# A nanobody against the nucleoid-associated protein HOP22_04425

How does one protein recognize a patch of another that has no side chains? HOP22_04425, a nucleoid-associated protein from Nitrospiraceae, presents a loop of consecutive glycines, bordered by short strands and by helices bearing both hydrophobic and acidic groups. The binder is a 124-residue nanobody.

Target sequence: MKNPLGNMGNILKQAQAMQTKMAKVQEQASTKTATGTAGGGSVRVTANGAMEIVSIVIDPEVVKSGDVEMVQDLVMVASNDALKRAREVMAEEMKSVTGGMNVPGLL

Starting nanobody: QVQLVESGGGLVQPGGSLRLSCAASGFTISKYLMGWFRQDPGKEREFVAALLGGSSYTAYADSVKGRFTISRDNAKNTLYLQMNNPKPEDTAVYYCARAKNLYIDIAPSDYDYWGQGTQVTVSS

The structures and binding effects described here, however plausible, are predicted and have not been measured. Numbering runs sequentially along each chain, without an antibody scheme. Each mutant is compared with its parent, the best design up to that point.

## The nanobody's binding loops

The first mutant, Y57L/Y103G, removes tyrosines from CDR2 and CDR3. Neither has assignable contacts, because the starting design cannot be placed reliably on the target. The mutant is predicted to engage the target less tightly than the parent. Its position is also uncertain, so the structures offer no explanation, and the starting sequence stays.

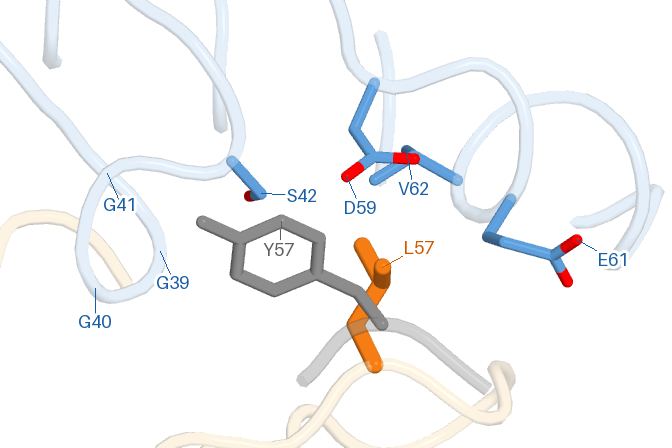
Y57L beside target G39–S42, D59, E61 and V62, with the old side chain gray, the new one orange and the target blue. The close-ups each come from a single predicted structure, whose polar contacts are dashed; some don't hold up in repeat predictions, and the text doesn't count them.

S30N/I104S alters CDR1 and CDR3 of the same unplaced parent. The prediction is a probable improvement, and this mutant becomes the parent. A defined complex appears, in which the backbone of binder S104 hydrogen-bonds to the backbone of target G39 and G40, while binder N30 makes no lasting contact. Replacing a branched side chain with a small one may let the main chains meet, although the substitutions are not tested separately.

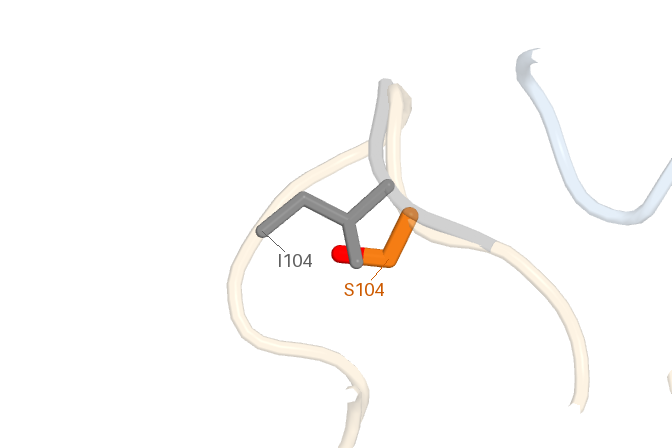
The I104S substitution, with no target residue near enough to be drawn.

## The helices beside the glycine loop

In S55L/L102Q, the original binder S55 grazes target E61, V62, S65 and M70. Binder L102 rests on M70 and forms a backbone hydrogen bond with G39. The predicted grip loosens greatly, and the parent is kept. The mutant has no well-defined placement. Leucine may crowd the helical surface near position 55, but glutamine could also contribute.

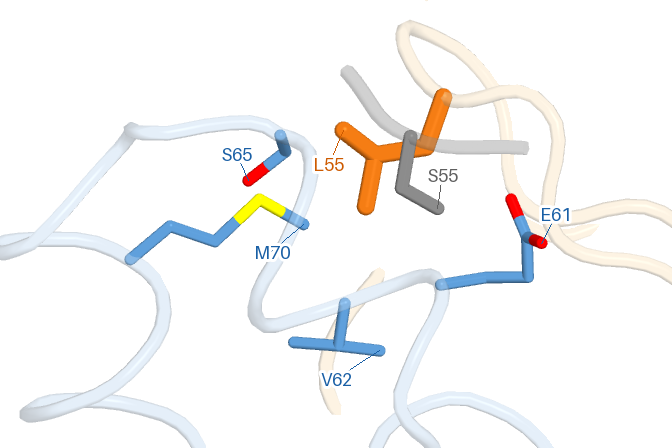
S55L with target E61, V62, S65 and M70.

L102A/Y103F trims that same leucine and removes the hydroxyl of binder Y103, which hydrogen-bonds to target D73 and the G39 backbone and lies against D73, L74 and V77. The modelled interface is less stable, so the mutant is dropped. A102 only brushes target G39 and L74, and F103 packs against V77 alone. Both positions lose their backbone bonds to G39, suggesting that CDR3 sits less well on the loop.

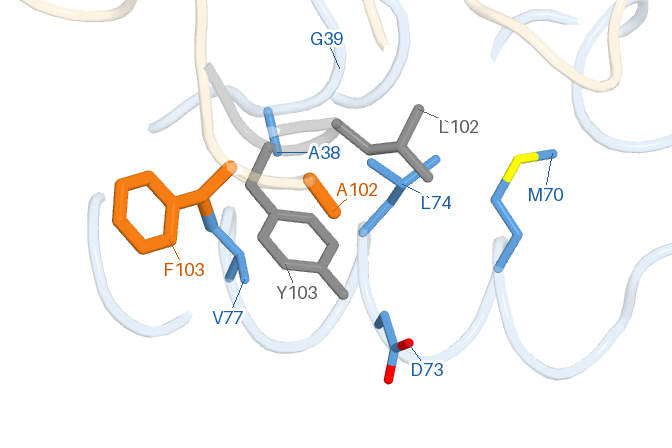
L102A/Y103F with target A38, G39, M70, D73, L74 and V77.

## The faces of the glycine loop

L33N/Y57N replaces binder L33, which covers target G39 and G40, and binder Y57, which hydrogen-bonds to the G40 backbone and spreads across G40, G41, S42, D59 and V62. This mutant is expected to bind much more loosely and is set aside. No reliable complex emerges. Glycines expose flat peptide surfaces, which small polar asparagines probably cover less well than leucine and an aromatic ring.

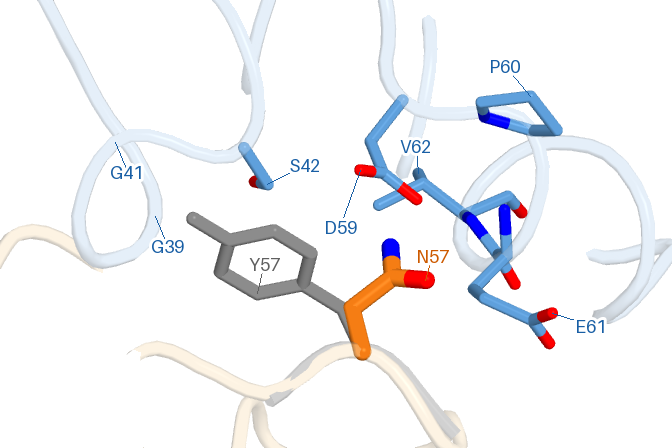
Y57N, overlaid on the parent's pose, with target G39, G41, S42 and D59–V62.

S55N/S104Y enlarges two binder serines, one skimming the target helices and the other bonded through its backbone to G39 and G40. The result is probably a far worse binder, and the parent stands. The model no longer settles on an arrangement. A ring at 104 could obstruct the approach of the backbones, though N55 may be responsible as well.

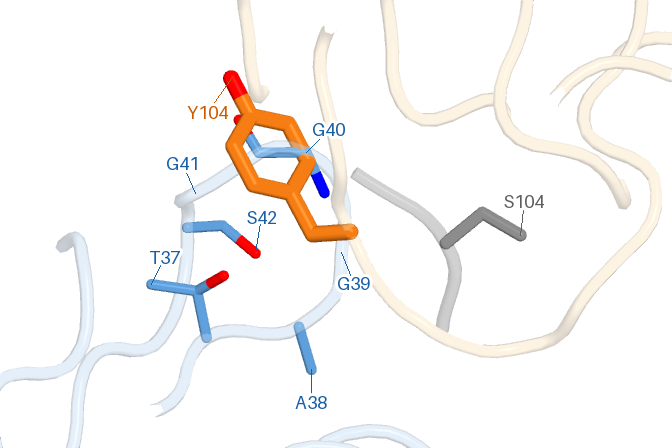
S104Y, overlaid on the parent's pose, with target T37–S42.

L102I/D105G changes the binder leucine that touches target M70 and G39, along with binder D105, which hydrogen-bonds to target T37 and the G41 backbone. The mutant is predicted to engage the target about as tightly as the parent, which is retained. I102 preserves the leucine's contacts, whereas G105 merely grazes target G40. The aspartate's bonds may barely repay the cost of taking a charge out of water.

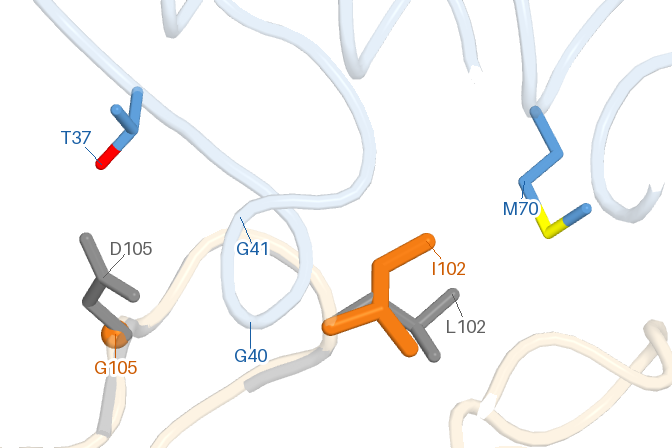
L102I/D105G with target T37, G40, G41 and M70.

G54K/S104W puts long or bulky side chains in place of binder G54, which lightly touches target S65 and M70, and the loop-bonded S104. The prediction is a severe impairment, and neither substitution is kept. The docking becomes uncertain. Crowding at 104 would fit the tyrosine result, but lysine also adds bulk and charge where there was no side chain.

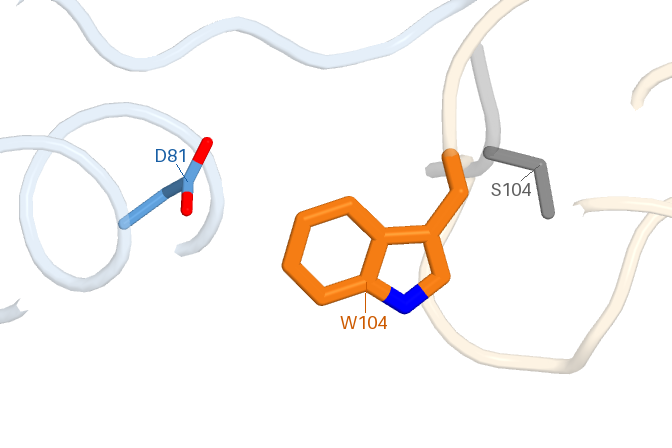
S104W with target D81.

## CDR2 and the acidic edge

S56R/Y57D replaces binder S56, which lies against target E61, and the Y57 ring that spans the glycine loop, D59 and V62. The computed grip loosens sharply, leaving the parent in place. No trustworthy pose remains. Arginine could in principle pair with E61, but aspartate gives up the ring and may bring a negative charge near target D59.

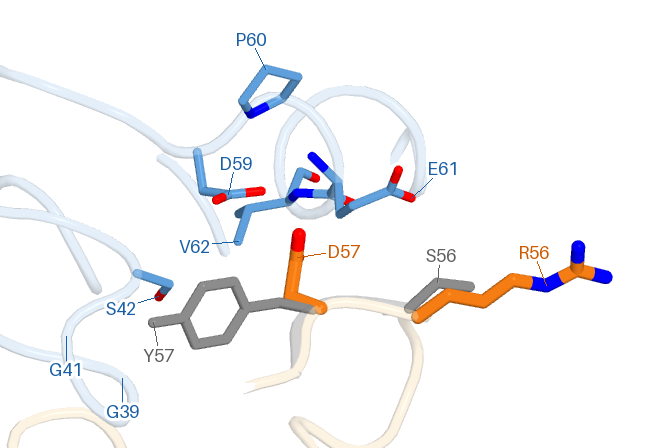
S56R/Y57D, overlaid on the parent's pose, with target G39, G41, S42 and D59–V62.

Y57S/Y103R exchanges both binder tyrosines, one lying over target G40–S42 and the other against D73, L74 and V77. The interface is predicted to be far less stable, and the mutant is discarded. It cannot be positioned with confidence. Leucine, asparagine, aspartate and serine at 57 all appear in poorer mutants, which suggests that the tyrosine matters, although each comes with a second substitution.

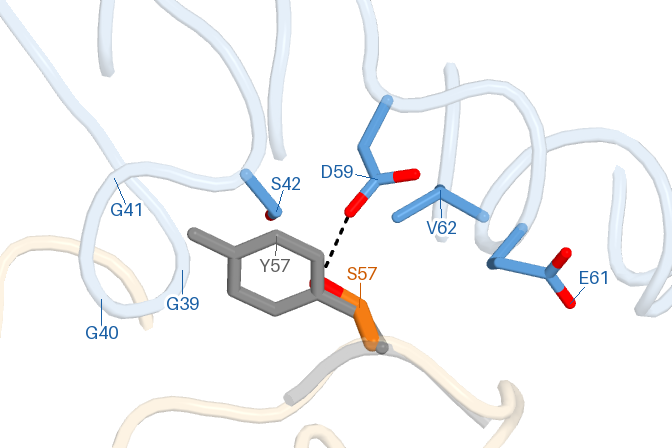
Y57S with target G39–S42, D59, E61 and V62.

## CDR3 between strand and helix

L102I/S104A revisits the binder leucine on target M70 and the serine bonded to G39 and G40. This mutant is expected to bind much like the parent, which carries on. I102 now only skims target G39 and L74, but A104 keeps the backbone hydrogen bonds. The serine hydroxyl thus seems dispensable, and small size is the likelier requirement.

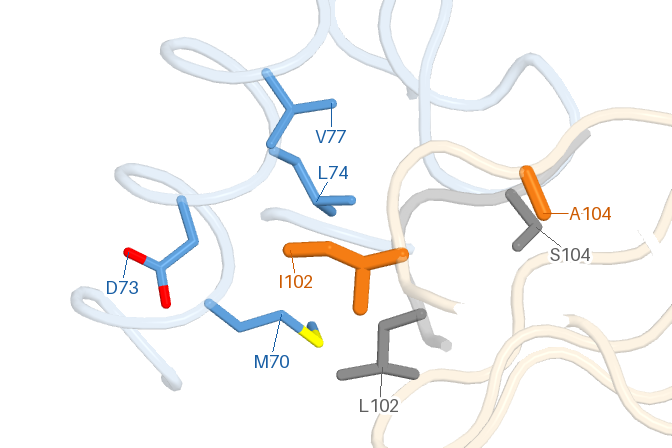
L102I/S104A with target M70, D73, L74 and V77.

S55N/Y103W alters the binder serine near target E61 and M70 and the tyrosine that bonds to D73 and G39. It is probably a much worse binder and goes no further. Its orientation on the target is unresolved. Tryptophan may be too large, but every mutant with a bigger residue at 55 fares badly, so the blame cannot be assigned.

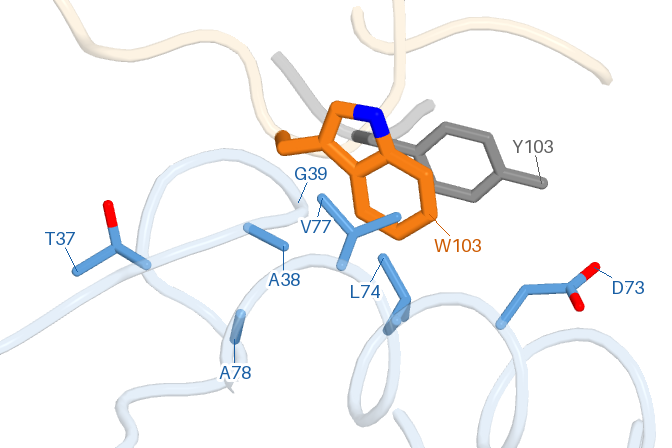
Y103W, overlaid on the parent's pose, with target T37–G39, D73, L74, V77 and A78.

S56N/Y103G changes the binder serine on target E61 and strips away the Y103 side chain that meets D73, L74 and V77. Predicted engagement is about as tight as the parent's, so the parent remains. N56 just reaches target E61, and G103 has only glancing contact with T37, A38 and V77. The contacts do not explain why so much can be lost, but the ring at 103 appears not to be essential.

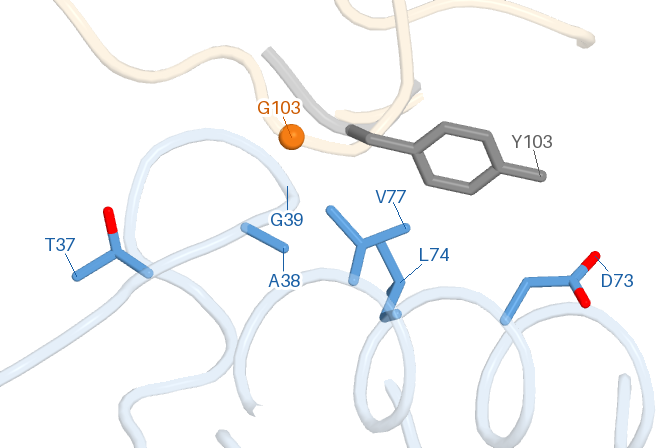
Y103G with target T37–G39, D73, L74 and V77.

D105N/Y111F neutralizes the binder aspartate bonded to target T37 and G41 and removes the hydroxyl from binder Y111, which has no persistent target contact. The models indicate a probable improvement, making this the new parent. N105 packs against target T37, hydrogen-bonds to it, and also bonds to the backbone of T37 and A38. F111 stays out of contact. An amide can donate as well as accept hydrogen bonds and is cheaper to bury than a carboxylate, so N105 is the likelier cause, though it is not isolated.

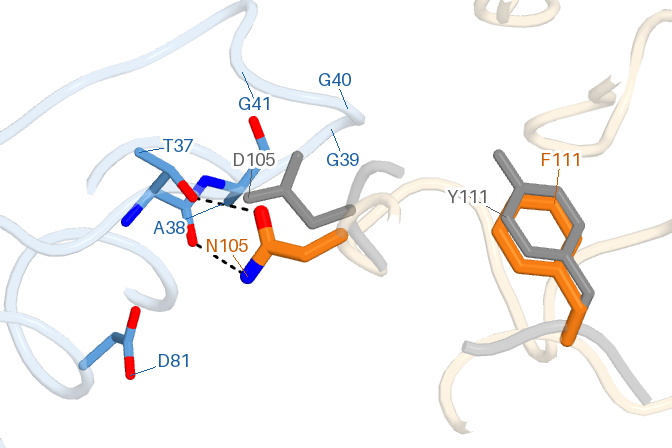
D105N/Y111F with target T37–G41 and D81.

L102N/Y103Q places amides at binder L102, which in this parent rests on target M70, and Y103, which still bonds to G39 and D73 and packs along the helix. The predicted grip tightens, and both substitutions are carried forward. N102 lightly touches target G39, M70 and L74. Q103 loses the hydrogen bond to D73 but keeps the G39 backbone bond and the packing on D73, L74 and V77. A slimmer, flexible side chain may fit more easily, but the contacts alone do not account for the gain.

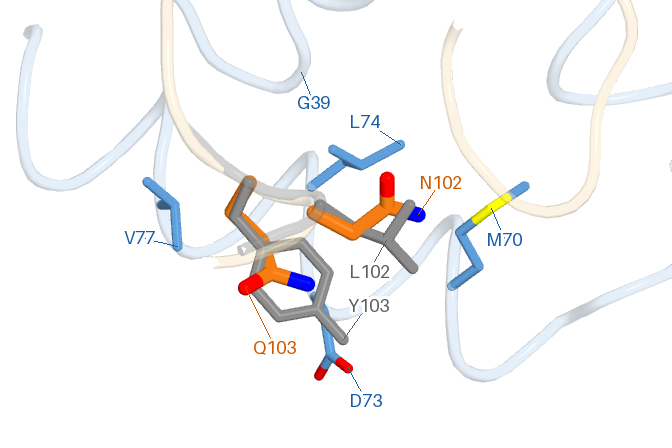
L102N/Y103Q with target G39, M70, D73, L74 and V77.

N102H/Q103E replaces the lightly contacting binder N102 and puts a charge on binder Q103, which lies against target D73, L74 and V77. The modelled interface is far less stable, and the parent is kept. H102 packs on target M70, D73 and L74 and hydrogen-bonds to D73, while binder S56 picks up contact with E61. E103 retains the G39 backbone bond and packs on L74 and V77, but its carboxylate sits close to that of D73. Repulsion plausibly outweighs the added contacts.

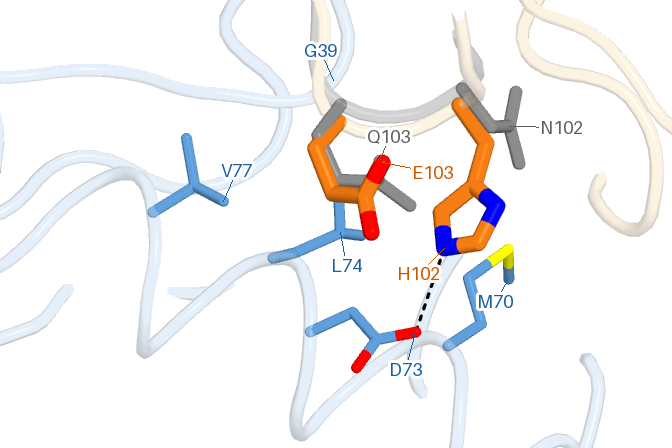
N102H/Q103E with target G39, M70, D73, L74 and V77.

## The interface as a whole

The best design carries S30N/L102N/Y103Q/I104S/D105N/Y111F. It is predicted to bind far better than the starting nanobody, with moderate confidence in the modelled interface.

Final nanobody: QVQLVESGGGLVQPGGSLRLSCAASGFTINKYLMGWFRQDPGKEREFVAALLGGSSYTAYADSVKGRFTISRDNAKNTLYLQMNNPKPEDTAVYYCARAKNNQSNIAPSDFDYWGQGTQVTVSS

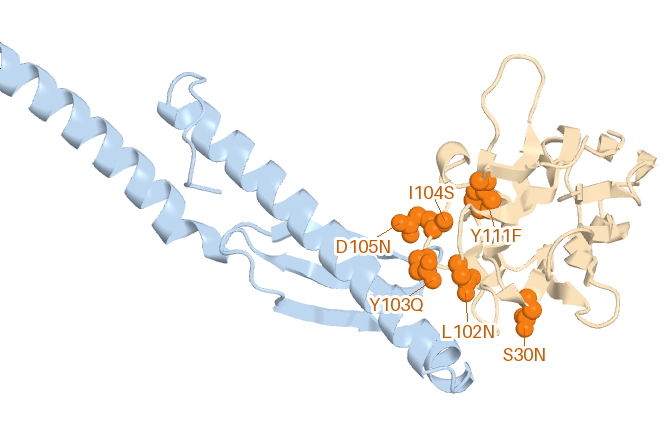
The final complex, with the target pale blue, the binder pale orange and the side chains that differ from the start as orange spheres.

The predictions favor a binder that recognizes the target's glycine loop through its backbone and covers it closely. Binder positions 103 and 104 supply main-chain hydrogen bonds to target G39, with 104 also reaching G40. Binder L33, L52 and I106 lay hydrophobic side chains over those glycines, and Y57 adds a flat ring and a hydrogen bond to the G40 backbone.

Position 104 appears to need a small residue such as serine or alanine. Neutral amides are favored at 105, beside target T37, and at 103, along target D73, L74 and V77. Position 102 seems more tolerant, accepting leucine, isoleucine or asparagine in the combinations tried.

The predictions argue against bulk at binder positions 54, 55 and 104, against replacing L33 or Y57, and against a negative charge at 103 next to target D73. Because all the substitutions come in pairs, each of these preferences remains an inference.